An antibody Fv against an alphaproteobacterial carrier domain

The target was a small carrier domain-containing protein from Alphaproteobacteria.

Target sequence: MTKDEIRTAIIQEIGEIAPEVDASGVDDGEDLRDALDLDSMDIFNLIAALHQRFDIDIPDRAATQFLTIGSATAWLADHVQES

Starting Fv: VH: DVQLQESGPSLVKPSQTLSLTCSVTGDVGIIMEWSWIRKFPGNRLEYMGYVDSRGDTFYNPSLKSRISITRDTSKNQYYLDLNSVTTEDTATYYCANGTFAYWGQGTLVTVSA VL: DIVLTQSPATLSVTPGNSVSLSCRASQSVDFFLHWYQQKSHESPRLLIKAADILMSGIPSRFSGSGSGTDFTLSINSVETEDFGMYFCQQFNTDHHTFGGGTKLEIK

The two are predicted to dock like this:
Amino acid sequence: MTKDEIRTAIIQEIGEIAPEVDASGVDDGEDLRDALDLDSMDIFNLIAALHQRFDIDIPDRAATQFLTIGSATAWLADHVQES
Amino acid sequence: DVQLQESGPSLVKPSQTLSLTCSVTGDVGIIMEWSWIRKFPGNRLEYMGYVDSRGDTFYNPSLKSRISITRDTSKNQYYLDLNSVTTEDTATYYCANGTFAYWGQGTLVTVSA
Amino acid sequence: DIVLTQSPATLSVTPGNSVSLSCRASQSVDFFLHWYQQKSHESPRLLIKAADILMSGIPSRFSGSGSGTDFTLSINSVETEDFGMYFCQQFNTDHHTFGGGTKLEIK
Repeated sequence: MTKDEIRTAIIQEIGEIAPEVDASGVDDGEDLRDALDLDSMDIFNLIAALHQRFDIDIPDRAATQFLTIGSATAWLADHVQES
Repeated sequence: DVQLQESGPSLVKPSQTLSLTCSVTGDVGIIMEWSWIRKFPGNRLEYMGYVDSRGDTFYNPSLKSRISITRDTSKNQYYLDLNSVTTEDTATYYCANGTFAYWGQGTLVTVSA
Repeated sequence: DIVLTQSPATLSVTPGNSVSLSCRASQSVDFFLHWYQQKSHESPRLLIKAADILMSGIPSRFSGSGSGTDFTLSINSVETEDFGMYFCQQFNTDHHTFGGGTKLEIK
């Protein structure tokens, strides 16, 4: 998958977690908790959704990478097997 | 549906190397990290370290000169080697996945002359 | 290393009463803290992930709160199966350190 495809998937999963938000306009470097008023449960629900979508067991130490779209995209691009 | 199982000797002599295997079965998805943890007599837990999917490791600084954590992804097996053991390494040893949702049942290793 | 200090070391409670267990970190761990229960001869069981997220299958009488350096595990109306050891663990650093534990026992 390309980085653009991964980024789109992340934005889609944010929309599933919090249907009232639109993440497509968020800068890749913005903390999702501040930008979209998300809490820790939302971040971990996002991680769980991405686990299922990409079929990877995302470790806890990577959780900080999922606080922004940019770092989450980079982490997944680096760890996702070519399908 | 996921099971982790530790295996290895239950008795090791001082100065030898303690070697344990963690075997993973079930539909786990792609695991990105595996950890080893031990519990001493007296209910103290110590994080020992991890190996990740790229082979990168972290080792507890108190163990760094003695510990090695490795993997064989083709067998879904993860290994702990602890060199130069003493009686103070007597503990129950656990393996766990990177989210700590799955733990093995634990294996008691006694270090005794 | 981040040191986690759990208090009290032992907590005696009559079943039906409620308790709170404390975990204090030597520096901020944000919300990156887990709570575990461990009964005799069992593996640790993850109860609360990331400070306040209740794991599937854990009774709703368990809850977690806090962030930064001060964290609390609360058990409303303690039941006899709740007695055992409780540990916190931080995962803000690669050295995923554990607290020293709180023993919950029958009064």

The site was largely helical. Target M41, F44 and L67 offered hydrophobic surface, a loop from D55 to P59 exposed backbone, and R33, D60, R61 and D78 supplied charges. Numbering runs sequentially along each chain, not by an antibody scheme. However plausible, all structures and binding effects here were computed, not measured. Each variant was compared with its parent, the best design up to then.

The first swap was heavy-chain M32F, in CDR-H1, where methionine lay against target I56, P59 and H79. The variant was predicted to bind far worse and had no reliable pose. A rigid ring may not fit where a flexible chain did.

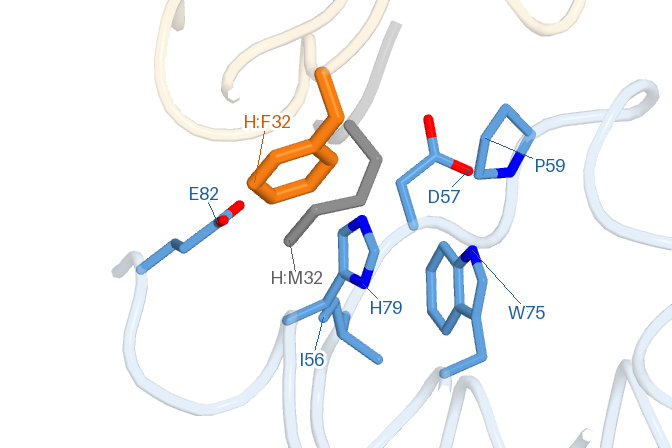
Heavy-chain M32F near target I56, P59 and H79, with the old side chain gray, the new one orange and target residues blue. The close-ups each come from a single predicted structure, whose polar contacts are dashed; the text goes by what most predictions agree on, which may be fewer bonds.

Heavy-chain E33Q changed the neighboring glutamate, which rested on target P59 and R61 and formed a salt bridge with the arginine. Computed binding went down sharply, and the pose became uncertain. Glutamine is nearly the same shape, so the missing charge was the likely cause.

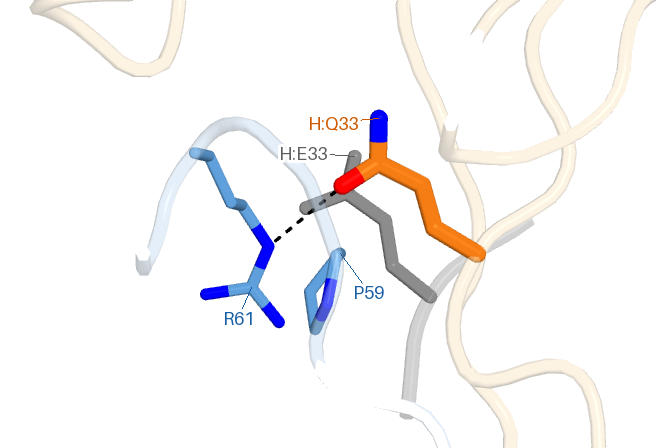
Heavy-chain E33Q beside target P59 and R61.

Next, heavy-chain S53I came with light-chain F31Y. The CDR-H2 serine grazed target H79, while the CDR-L1 phenylalanine covered target R33, S40, F44 and L67. The pair badly underperformed in silico, with no dependable pose. The added hydroxyl may have been hard to accommodate, though the bulkier isoleucine could equally have been responsible.

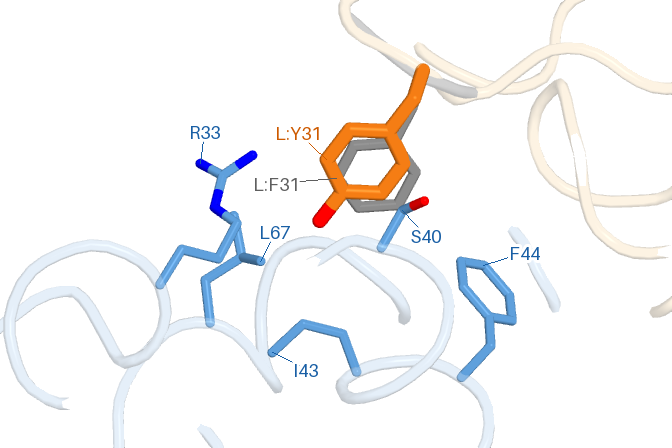
Light-chain F31Y, laid onto the parent's pose, near target R33, S40, F44 and L67.

Heavy-chain A101D and light-chain T93P altered the two CDR3 loops at residues without steady target contacts. This variant was predicted to bind better and became the parent. The aspartate made no steady contact either, but the proline met target T64. Elsewhere, heavy-chain Y50 gained a hydrogen bond to target R61, and light-chain F32 reached target F44. Proline may have stiffened its loop usefully, although neither swap was tested alone.

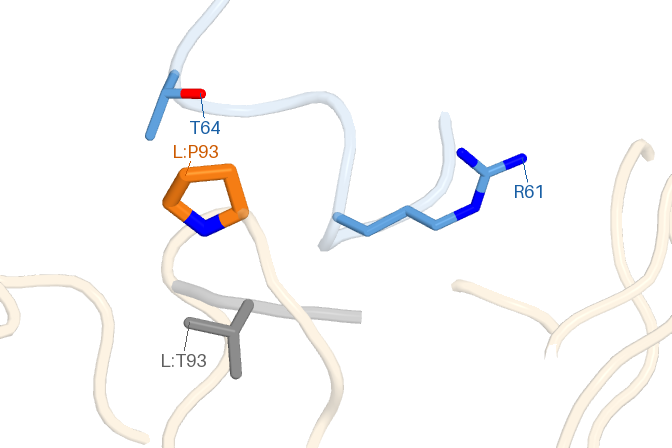
Light-chain T93P near target R61 and T64, with the old binder laid onto the new pose.

Heavy-chain G98D and T99S both fell in CDR-H3. The glycine made a backbone-to-backbone hydrogen bond with target D60, and the threonine skimmed target D57 through D60. Together they were predicted to be very harmful. The aspartate touched target P59 but sat near the like charge of D57, and the serine only brushed D60. The glycine's hydrogen bond vanished, as did the salt bridge from heavy-chain D52 to target R61. Repulsion plausibly contributed, outweighing new contacts in CDR-H1.

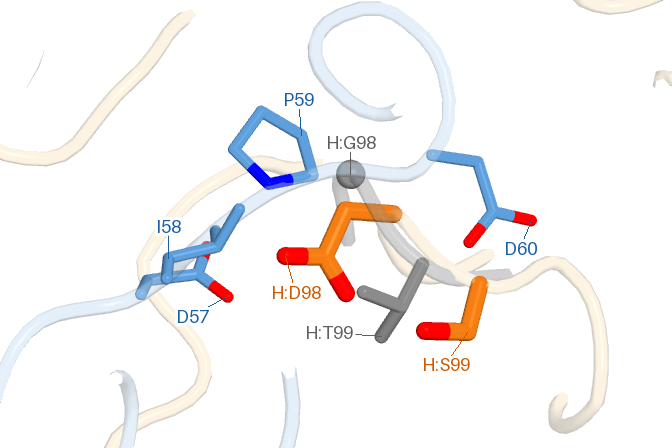
Heavy-chain G98D and T99S against target D57, I58, P59 and D60.

Light-chain F31L and I53V made two hydrophobic side chains smaller. The phenylalanine now touched target R33, S40, I43 and F44, and the CDR-L2 isoleucine touched target M41 and F44. Computed binding went down. Leucine kept only S40 and valine only M41, so both had let go of F44, which may explain the combined cost.

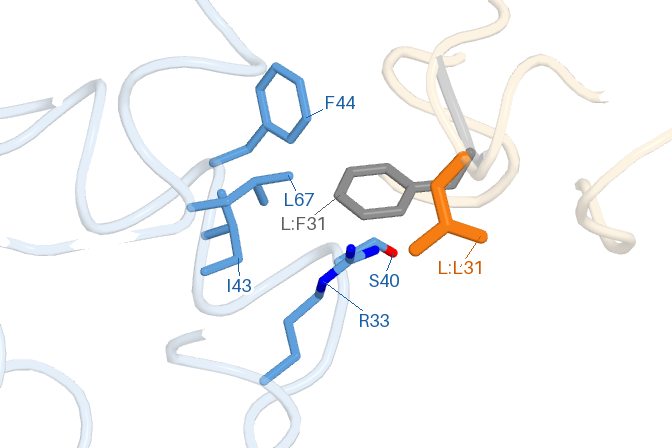
Light-chain F31L near target R33, S40, I43 and F44.

Heavy-chain G98D returned alongside light-chain F91L. The glycine bonded to the backbone of target D60, and the CDR-L3 phenylalanine pressed against target F44 and D60. The combination was predicted to diminish binding greatly, and no trustworthy pose emerged. Disturbing two partners of D60 at once may have been too much.

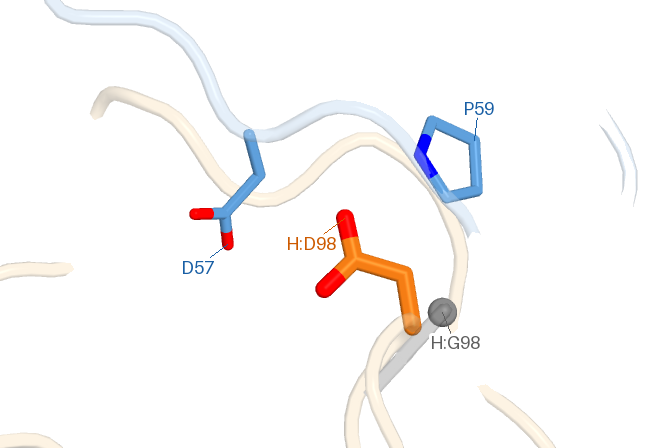
Heavy-chain G98D beside target D57 and P59.

Heavy-chain G98R, on its own, put a positive charge on that same backbone-bonded position. It underperformed by a wide margin in silico and could not be placed with confidence. Arginine might seem suited to an acidic loop, but with both charges faring poorly, the close backbone approach probably left little room for a side chain.

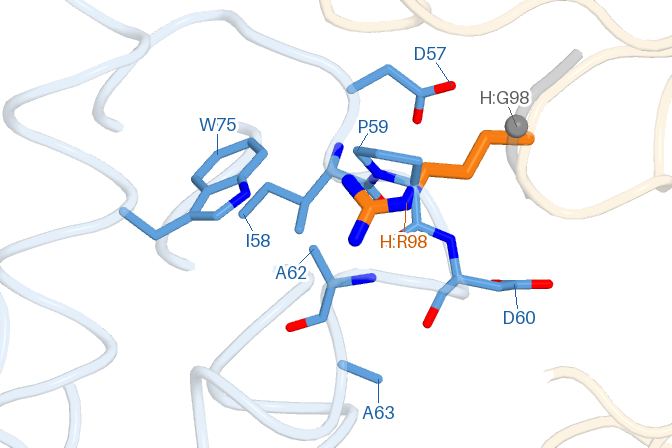
Heavy-chain G98R, laid onto the parent's pose, near target D57, I58, P59 and D60.

Light-chain F31Y and F91L were then combined, changing two rings that shared target F44. The first also touched target R33, S40 and I43, the second target D60. Predicted binding was much worse, again without a settled pose. Packing around F44 may have suffered, but the cost could not be divided between the swaps.

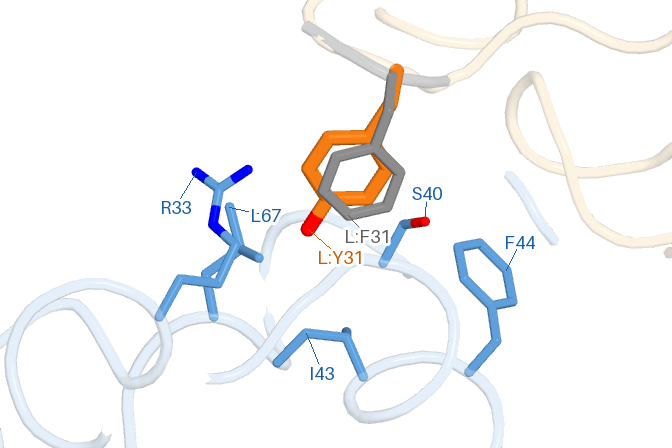
Light-chain F31Y, laid onto the parent's pose, beside target S40, I43 and F44.

Heavy-chain W34I replaced a CDR-H1 tryptophan that had no steady contact with the target. The swap was predicted to be helpful and was carried forward. Isoleucine also stayed clear of the target, but heavy-chain E33 gained a backbone hydrogen bond to target D57 and heavy-chain T99 settled against target D60, while light-chain F32 lost target F44. The effect was presumably indirect, with a smaller side chain letting nearby loops reseat.

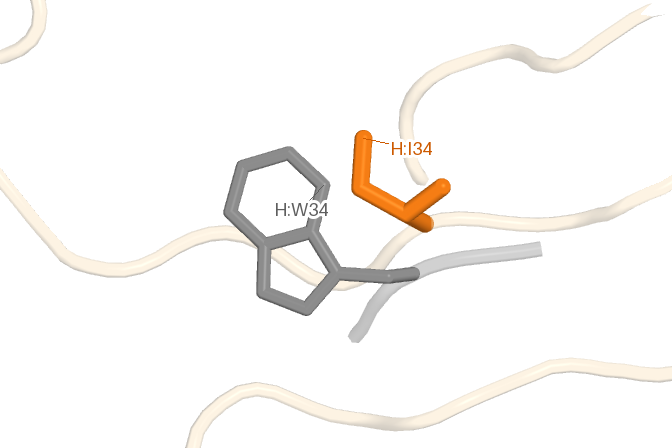
Heavy-chain W34I, with no target residue close enough to draw.

The next variant carried heavy-chain I31R and Y50M. The isoleucine only grazed target D57, whereas the CDR-H2 tyrosine both stacked against target R61 and hydrogen-bonded to it. It was predicted to bind worse. The arginine merely brushed target D57 and S83, and methionine kept the packing on R61 without the hydrogen bond. Losing the hydroxyl was a plausible cause, though not an isolated one.

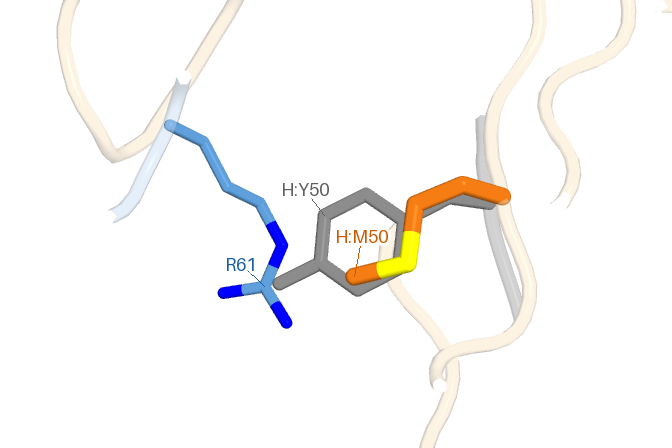
Heavy-chain Y50M beside target R61.

Heavy-chain G98K was paired with light-chain H96E, replacing the glycine bonded to target D60 and a CDR-L3 histidine lying against target R61. Computed binding went down steeply, leaving no credible pose. Glutamate could in principle pair with R61, but any benefit may have been hidden by crowding from the lysine.

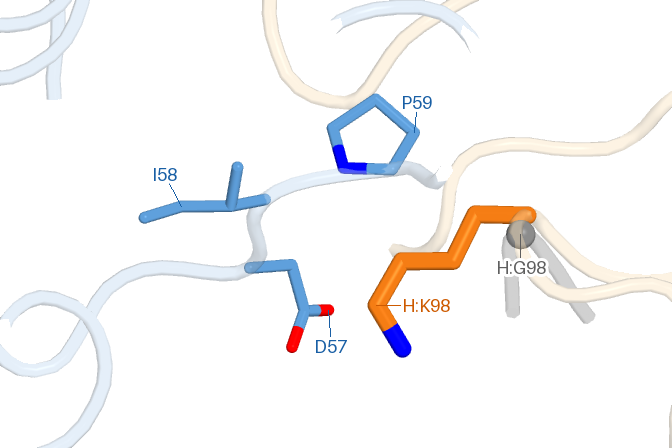
Heavy-chain G98K near target D57, I58 and P59.

Light-chain F31I came with N92Y. In this parent the phenylalanine spanned target R33, S40, I43, F44 and L67, while the CDR-L3 asparagine hardly reached target T64. The variant outperformed its parent in silico and replaced it. Isoleucine retained only S40, but tyrosine packed against T64. Light-chain F32 regained target F44, and light-chain I53 picked up target S40 as light-chain D52 lost its hydrogen bond there. The new packing may have compensated for the missing ring, though neither swap could be credited alone.

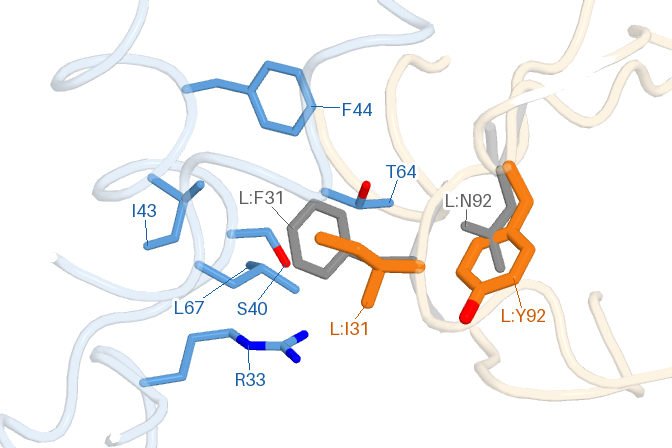
Light-chain F31I and N92Y with target R33, S40, F44, T64 and L67.

Heavy-chain T99V and light-chain F91L changed two residues resting on target D60, the phenylalanine also on target F44. They were predicted to be highly harmful. The pose shifted, leaving valine just brushing F44 and D60, and leucine just brushing target N45. Heavy-chain I30 lost target D55, I56 and D57. The two original side chains may have helped hold the Fv in register.

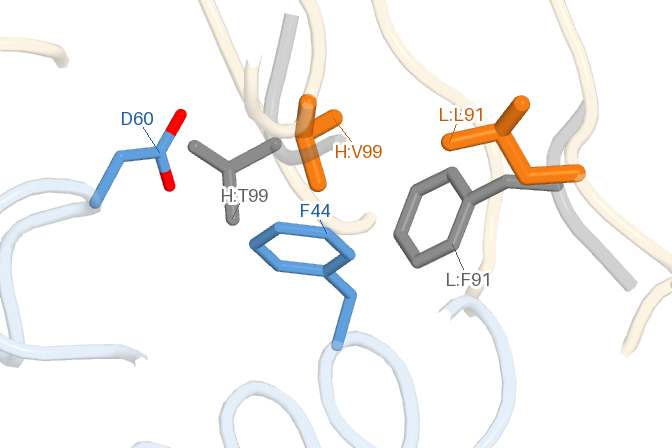
Light-chain F91L and heavy-chain T99V near target F44 and D60, with the old binder laid onto the new pose.

Heavy-chain M32R revisited the methionine, which by now only skimmed target D57. Computed binding went down a long way. Arginine lay against D57 without forming a salt bridge, and although heavy-chain R54 gained a hydrogen bond to the backbone of target D78, heavy-chain I30 came off target D55 through D57. As with phenylalanine, a bulkier side chain probably did not fit here.

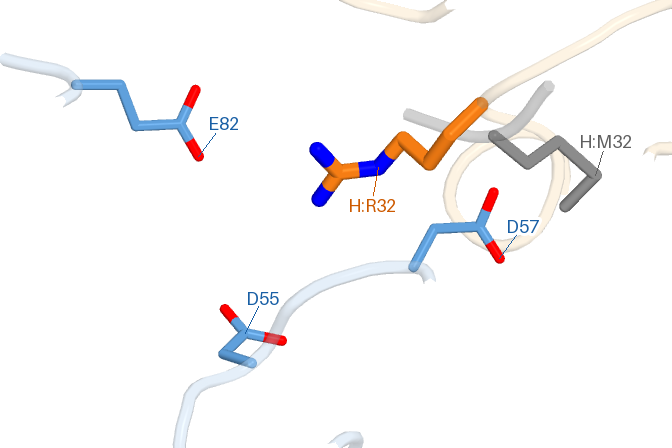
Heavy-chain M32R near target D55, D57 and E82.

Light-chain F91N, a single swap, put a small polar group in place of the ring on target F44 and D60. It was predicted to bind far worse. The Fv adopted a different pose, with asparagine touching target M41 and hydrogen-bonding to target N45. The ring therefore seemed to anchor the original arrangement, consistent with the poor showing of every variant carrying leucine there.

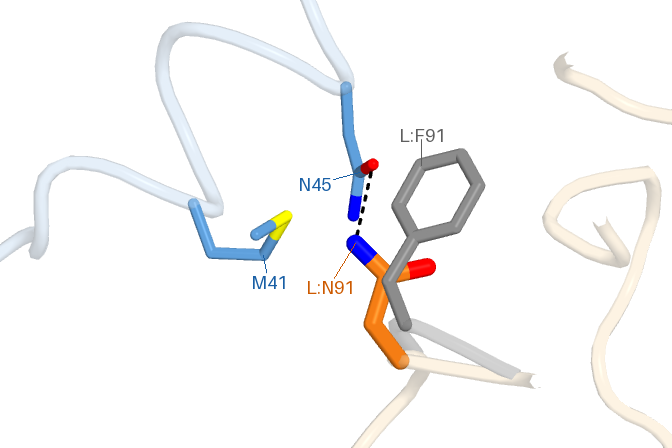
Light-chain F91N near target M41 and N45, with the old binder laid onto the new pose.

Light-chain I53P replaced the isoleucine that covered target S40, M41 and F44. This was predicted to diminish binding severely. Proline held only M41, the pose shifted, and heavy-chain I30 and E33 lost contacts with the target loop. Like valine, proline probably lacked the reach for F44, and it may also have distorted CDR-L2.

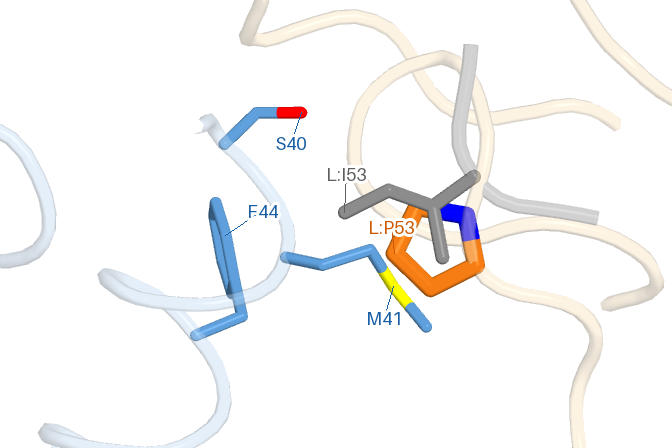
Light-chain I53P against target S40, M41 and F44.

The best design overall combined heavy-chain W34I and A101D with light-chain F31I, N92Y and T93P. It was predicted to bind far better than the start, with a confidently modelled interface.

Final Fv: VH: DVQLQESGPSLVKPSQTLSLTCSVTGDVGIIMEISWIRKFPGNRLEYMGYVDSRGDTFYNPSLKSRISITRDTSKNQYYLDLNSVTTEDTATYYCANGTFDYWGQGTLVTVSA VL: DIVLTQSPATLSVTPGNSVSLSCRASQSVDIFLHWYQQKSHESPRLLIKAADILMSGIPSRFSGSGSGTDFTLSINSVETEDFGMYFCQQFYPDHHTFGGGTKLEIK

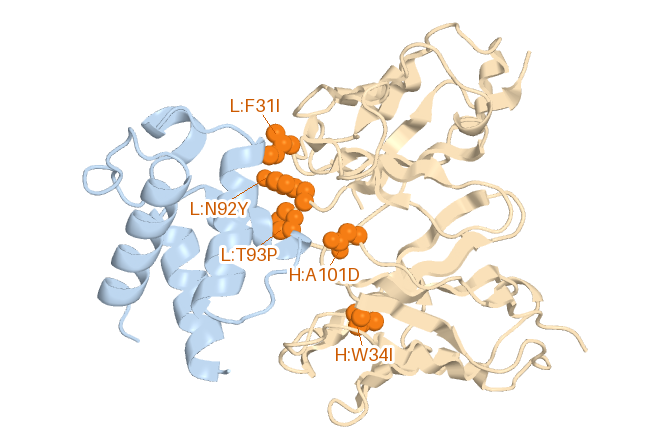
The final complex, with the target pale blue, the binder pale orange and side chains that differ from the start as orange spheres.

The predictions favored hydrophobic cover around target F44, with a ring at light-chain 91 and a full-length isoleucine at light-chain 53, supported by light-chain F32. Target R61 was best met by an acid at heavy-chain 33, with heavy-chain D52 and Y50 supplying a second salt bridge and a hydrogen bond. The acidic loop suited close backbone pairing, with glycine at heavy-chain 98 and heavy-chain I30 packed alongside. At the edges, light-chain D30 and heavy-chain R54 kept salt bridges to target R33 and D78.

The predictions argued against charged side chains at heavy-chain 98, extra bulk at heavy-chain 32, a neutral amide at heavy-chain 33, and shrinking light-chain 53 or 91. Variants with tyrosine at light-chain 31 also fared poorly, always with a second swap. The computed gains came from variants that preserved the central contacts while adding packing on target T64 or, at heavy-chain 34, placing a smaller residue behind the interface.